The target is bis(5'-nucleosyl)-tetraphosphatase [asymmetrical] from Waddlia chondrophila.

Target sequence: MSLEVSYGIIPFRRLKRSIEILLIQHHAGHWSFPKGGAEPSEHPIDAAQRELREETGLEIKRLIIPEDTLCEHYFFNRGNDKVQKRVEYFIAEVEGELDIQIEEIRDSIWLSPEKIEDQATFPESKRICRRVIDLLMQL

Starting minibinder: MRLSPEEVAEEYERLLEELAEIAERKEKTPEAAERRKRLYARMNELAEQDPEAVREVLEEAASRAEGVAREIAEDMLQGFAGILFP

Modelled complex:
């Protein structure tokens, strides 16, 4: 059995009196958040930051550390091999000019909190959106 | 409407193949975007109806497909994990 771990950033920005959250469109067409695997000896937050930069050009300005981590954890079979996957998301205020890498993602969109769940394609992405909304309403 | 497990698997395979073809063409038209949205909506419905049949299709694709098709299958396994692996 192999374990594959990915790290991602749920990026948000503050406008004068509002917050917007960035979603990205993968090349397959579904909407979710930037993520990817860690390089050897790379800390989780550094991996998440690198993937955010590689896909969107954005930088972390400030991390939000929730009491509970935002995780997805699942198993599937790849032939005779059992694969265990985990995706851990951080929430971060981001800065910089959005510069999507077309080779990595198809598109991106800034949305107000009440719109992100509908935009996210998969049920698990929608669940993450609901948790993000709850966490950000405390700010 | 309820399909048999075999009917669910057959339809899901067709939808996955079409999604992979659309992704490979890299079209950015409103028509392509709407088509993808409808495909994902139907695939969500099938996964809700028969999670085991859908999981089997996706695991087979993740095992045998290469490139974009394999990536799509693994993304789907993640995206539906709460339904497919309760």

All structures and binding effects here are computed by a model, not measured.

## Round 1: Positions 26, 77 and 79

What happens when the binder takes three swaps, lysine 26 to glutamate, leucine 77 to serine and glycine 79 to tyrosine? Predicted binding is sharply reduced, so the starting design remains the template, the best design so far.

The variant cannot be placed reliably. In the template, Lys26 grazes the target's Arg106, Leu77 rests on its Phe76, and Gly79 makes a backbone-to-backbone hydrogen bond with its Glu124. Serine may lose hydrophobic contact and tyrosine may crowd that close approach, but the effects cannot be separated.

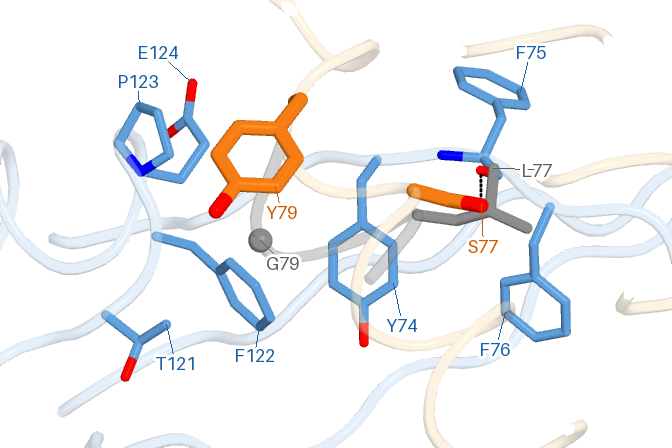
Leucine 77 to serine and glycine 79 to tyrosine, old side chains gray and new orange, with target residues including Phe76 and Glu124 in blue. Each close-up shows one of several predicted models, with close polar atoms joined by dashes; the text goes by what most predictions agree on, which may be fewer bonds.

## Round 2: Position 62

How does alanine 62 to phenylalanine fare? It is predicted to be strongly deleterious.

Ala62 lies just within reach of the target's Phe76 and Arg78, and no dependable complex emerges with phenylalanine. There is probably too little room for a ring.

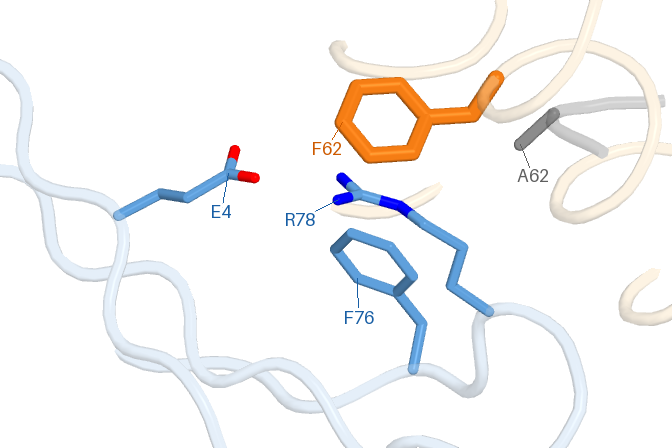
Alanine 62 to phenylalanine, with target Glu4, Phe76 and Arg78.

## Round 3: Position 75

What does aspartate 75 to isoleucine do? It reduces predicted binding.

Both side chains lie against the target's His30, and isoleucine also reaches its Phe122. Elsewhere, the binder gains a hydrogen bond to target His27 and loses one to Asn77. A carboxylate may suit the polar histidine better than extra hydrocarbon does.

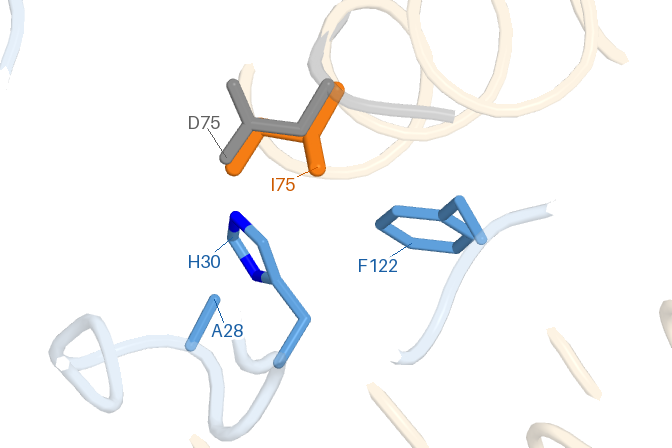
Aspartate 75 to isoleucine, with target Ala28, His30 and Phe122.

## Round 4: Position 72

And isoleucine 72 to phenylalanine? This swap is predicted to be deleterious.

The ring keeps isoleucine's contact with target Ala28 and adds His27, but the binder shifts. Despite new contacts with target Ile102 and Glu103, binder Tyr40 loses its hydrogen bond to the Ala28 backbone and its packing against His30. Fitting the ring seems to cost more than it earns.

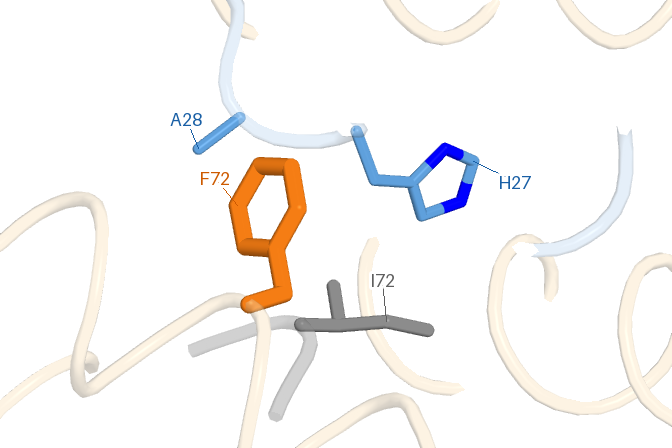
Isoleucine 72 to phenylalanine beside target His27 and Ala28, with the old binder laid onto the new pose.

## Round 5: Positions 74, 77 and 81

What comes of combining glutamate 74 to aspartate, leucine 77 to tryptophan and alanine 81 to tyrosine? Predicted binding is reduced.

In the template, Glu74 forms salt bridges with target Arg78 and Lys85 and joins Leu77 against target Phe76, while Ala81 meets target Tyr74. A shorter acid and two large rings may fit poorly here, though the variant's placement is too uncertain to tell.

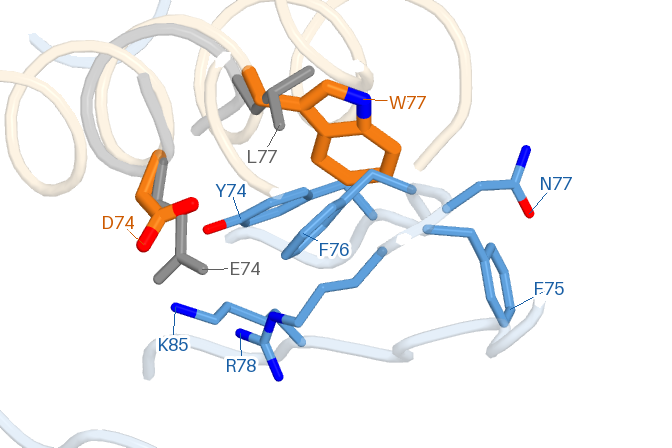
Glutamate 74 to aspartate and leucine 77 to tryptophan, laid onto the template's pose near target Phe76, Arg78 and Lys85.

## Round 6: Position 74

What about glutamate 74 to alanine, alone? The prediction is that it is deleterious.

Alanine makes no lasting contact, giving up the salt bridges to target Arg78 and Lys85 and the packing against Phe76. Binder Tyr40 also loses its hydrogen bond to target Ala28. A long acidic side chain appears to suit this positive patch.

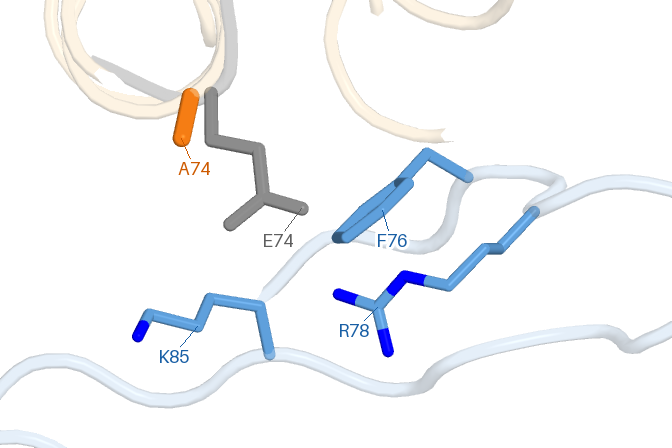
Glutamate 74 to alanine, with target Phe76, Arg78 and Lys85.

## Round 7: Position 78

How does the binder take glutamine 78 to leucine? Its predicted binding is reduced.

Gln78 hydrogen-bonds to the target's Lys35 and Glu72 and leans on its Tyr74. Leucine is similar in size but cannot bond to those charged groups, which may be why the variant finds no convincing position.

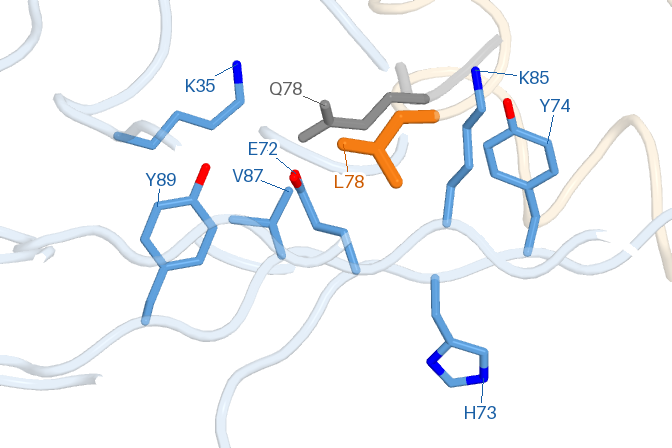
Glutamine 78 to leucine, with target residues including Lys35, Glu72 and Tyr74.

## Round 8: Positions 33, 68 and 85

What follows from alanine 33 to glutamate, valine 68 to isoleucine and phenylalanine 85 to glutamine? Predicted binding is improved, and all three enter the template.

Neither Ala33 nor Val68 holds a steady contact, whereas Glu33 hydrogen-bonds to target Gln25 and Ile68 brushes target His27 and Ala28. Gln85 gives up phenylalanine's contact with target Phe76, but stays against Tyr74 and Phe75 and adds a hydrogen bond to the Phe75 backbone. The new polar contacts plausibly help, though no single swap can take the credit.

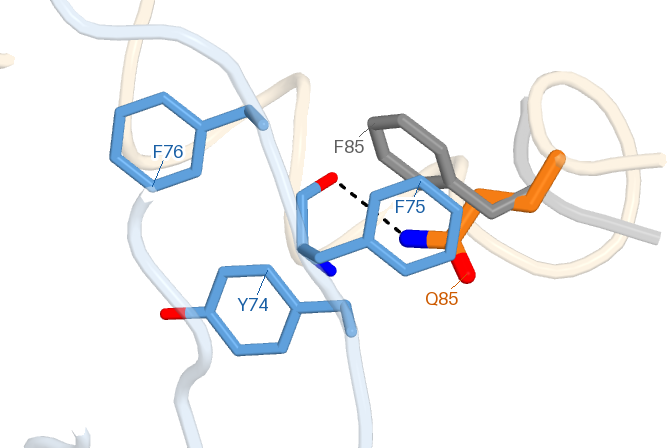
Phenylalanine 85 to glutamine, with target Tyr74, Phe75 and Phe76.

## Round 9: Positions 33, 59 and 74

How do glutamate 33 to alanine, glutamate 59 to methionine and glutamate 74 to proline fare together? They are predicted to be highly deleterious.

No trustworthy pose results. In the template, all three acids have polar partners on the target: Gln25 for Glu33, Asn77 for Glu59, and Arg78 and Lys85 for Glu74. Beyond removing those pairings, the swaps put a proline in the binder's fourth helix, which may distort it.

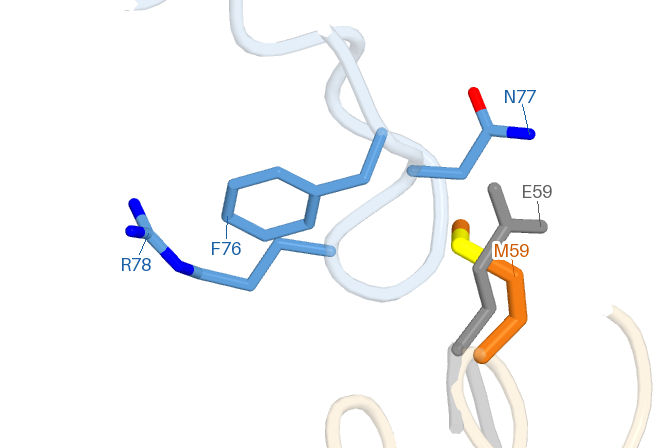
Glutamate 59 to methionine, laid onto the template's pose near target Phe76, Asn77 and Arg78.

## Round 10: Positions 23, 27 and 63

What is the effect of alanine 23 to tyrosine, glutamate 27 to glutamine and serine 63 to aspartate? Together they reduce predicted binding.

Ala23 nestles against target Ala28 and hydrogen-bonds through its backbone to target Arg106, while Tyr23 lies on target His27 instead. The other two sites go from glancing contact to hydrogen bonds, Gln27's backbone with Arg106 and Asp63 with the target's Gly79 backbone. Losing alanine's close fit may outweigh these gains, but the contacts do not settle it.

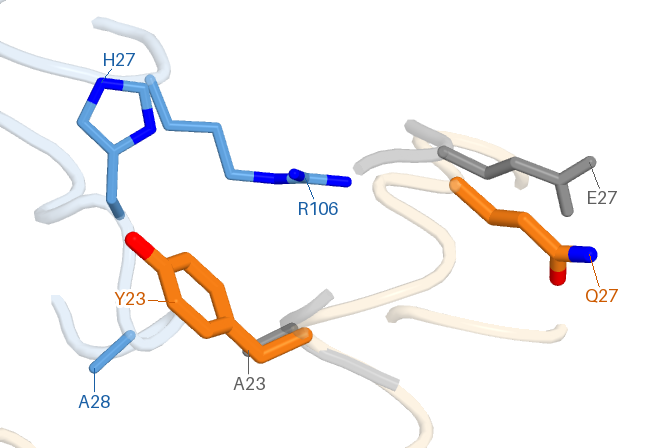
Alanine 23 to tyrosine and glutamate 27 to glutamine, with target His27, Ala28 and Arg106.

## Round 11: Position 26

What does lysine 26 to arginine change? Predicted binding is essentially unchanged, and the template keeps lysine.

Lys26 only skims target Arg106, whereas Arg26 hydrogen-bonds to it through the binder's backbone. The swap preserves the positive charge, and the added bond apparently counts for little.

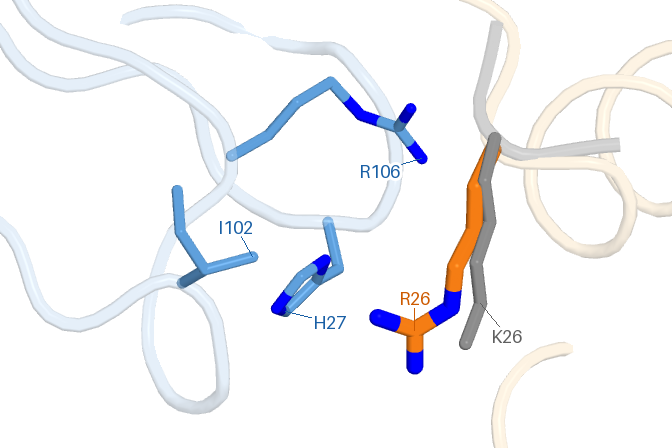
Lysine 26 to arginine, with target His27, Ile102 and Arg106.

## Round 12: Position 44

How about asparagine 44 to glutamine? It is predicted to be strongly beneficial and joins the template.

Asn44 hardly reaches target Pro123, while glutamine, one methylene longer, settles against it. Elsewhere, binder Glu33 gains a salt bridge with target Arg106, and binder Lys26 and Tyr40 gain packing against target His27 and Ala28, respectively. Binder Glu74 lets go of target Phe76 and Lys85, and Glu59 loses a hydrogen bond to target Asn77. So large a gain may reflect better seating overall as well as the extra reach.

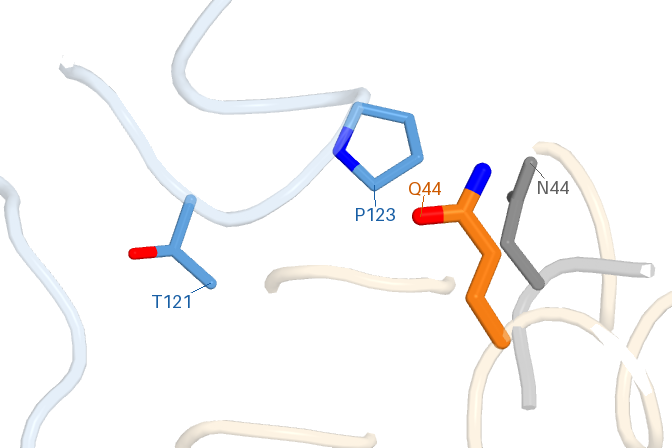
Asparagine 44 to glutamine, with target Thr121 and Pro123.

## Round 13: Position 36

Where does arginine 36 to glutamine lead? Predicted binding is improved, and the swap is carried forward.

Arg36 presses one positive charge against another, the target's Arg106. Glutamine instead hydrogen-bonds to that arginine and to the target backbone at His27 and Ala28, while fitting against Ala28 and Gly29. The neutral amide probably relieves repulsion, and it can both donate and accept hydrogen bonds. Binder Lys26 also gains a salt bridge to target Glu103.

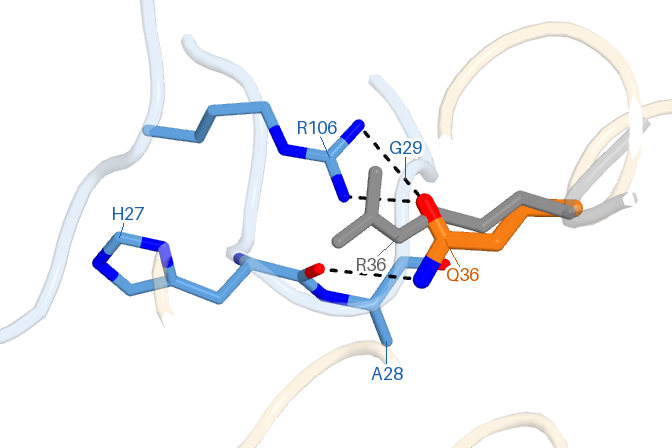
Arginine 36 to glutamine, with target His27, Ala28, Gly29 and Arg106.

## Round 14: Serine at position 55

What happens with arginine 55 to serine? The swap is predicted to be neutral and is not kept.

Arg55 has only a faint contact with target Phe75 and Asn77, and serine has no steady one, so there seems to be little to lose.

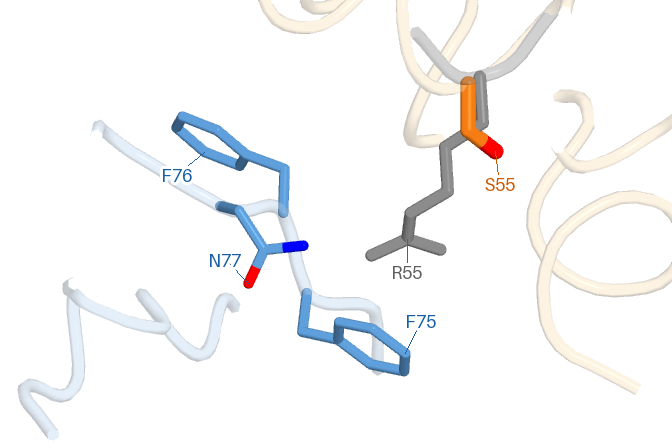
Arginine 55 to serine, with target Phe75, Phe76 and Asn77.

## Round 15: Tyrosine at position 55

And arginine 55 to tyrosine? Here predicted binding is reduced.

Tyrosine turns that faint contact into a hydrogen bond with the target's Phe75 backbone. However, binder Gln78 and Ala81 lose their packing against target Lys35 and Tyr74, respectively. The ring may make its bond at the expense of the fourth helix's fit.

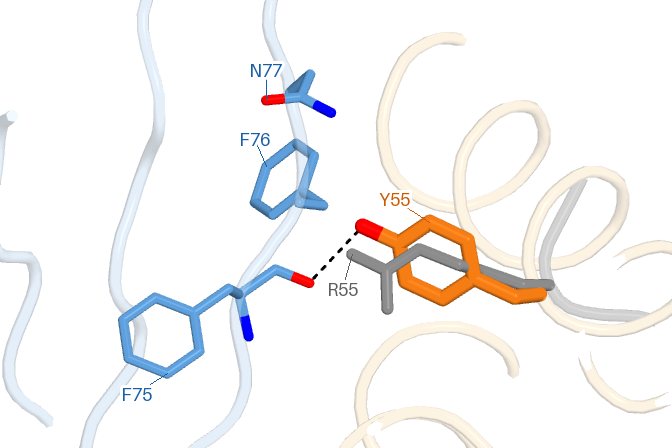
Arginine 55 to tyrosine, with target Phe75, Phe76 and Asn77.

## Round 16: Position 59

What does glutamate 59 to aspartate bring? Predicted binding is about unchanged, so glutamate stays.

Both acids sit against target Phe76 and Asn77 and hydrogen-bond to the Asn77 backbone, with aspartate also bonding to its side chain. Elsewhere, a salt bridge to target Lys85 returns and one to Glu103 disappears. These changes may roughly cancel.

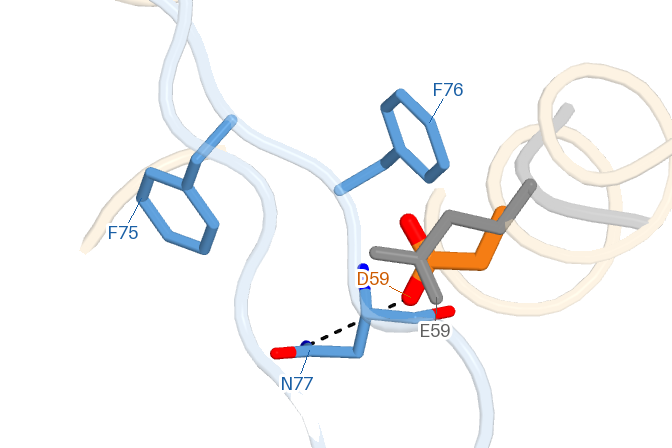
Glutamate 59 to aspartate, with target Phe75, Phe76 and Asn77.

## Round 17: Positions 33, 78 and 79

What results from glutamate 33 to alanine, glutamine 78 to isoleucine and glycine 79 to alanine? Predicted binding is greatly reduced.

Ala33 forfeits the hydrogen bond to target Gln25 and the salt bridge to Arg106. Ile78 still touches target Glu72 and Tyr74 but lacks glutamine's hydrogen bonds to Lys35, Glu72 and Tyr89. Ala79 meets target Phe122 in place of glycine's backbone bond to Glu124. The lost polar contacts are the likely cause, though each swap's share is unknown.

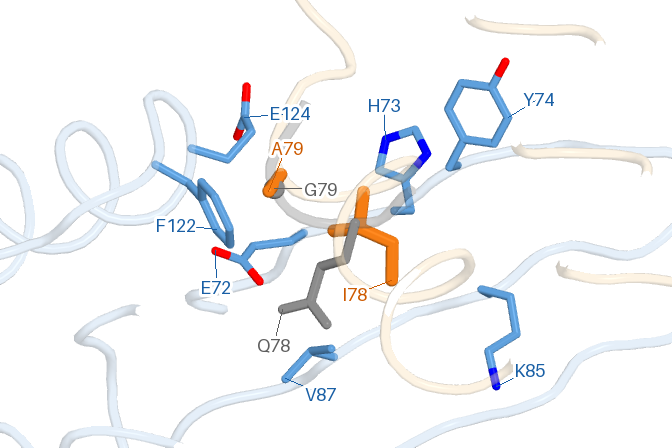
Glutamine 78 to isoleucine and glycine 79 to alanine, with target residues including Glu72, Tyr74, Phe122 and Glu124.

## What the predictions favor

The best design is the template from round 13, with predicted binding greatly improved over the start and a confidently modelled interface. Its new residues are Glu33, Gln36, Gln44, Ile68 and Gln85.

Final sequence: MRLSPEEVAEEYERLLEELAEIAERKEKTPEAEERQKRLYARMQELAEQDPEAVREVLEEAASRAEGIAREIAEDMLQGFAGILQP

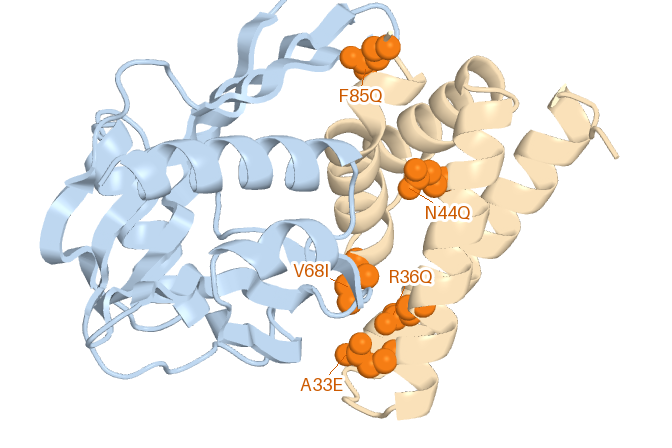
The final complex, with the target pale blue, the binder pale orange and side chains that differ from the start as orange spheres.

On the binder's second helix, the predictions favor glutamine at 44 to reach target Pro123, and glutamine over arginine at 36, beside target Arg106. Each is supported by a single swap. Glu33 complements the same target arginine, though its benefit, like that of Ile68 and Gln85, is seen only in combination. Tyr40, never swapped, spans target Ala28, His30 and Phe122.

On the fourth helix, they favor Gln78 facing target Lys35, Glu72 and Tyr89, and Asp75 beside target His30, over hydrophobic replacements. Glu74 is preferred to alanine, although its contacts fade in later templates. Binder Met76, Leu77, Phe80 and Ala81 cover the target's aromatic patches, while Gly79 bonds backbone to backbone with target Glu124. On the third helix, position 59 accepts either acid and position 55 tolerates serine.

The predictions argue against stripping out polar partners and against aromatic rings at binder positions 55, 62 and 72, even where a ring adds a contact of its own.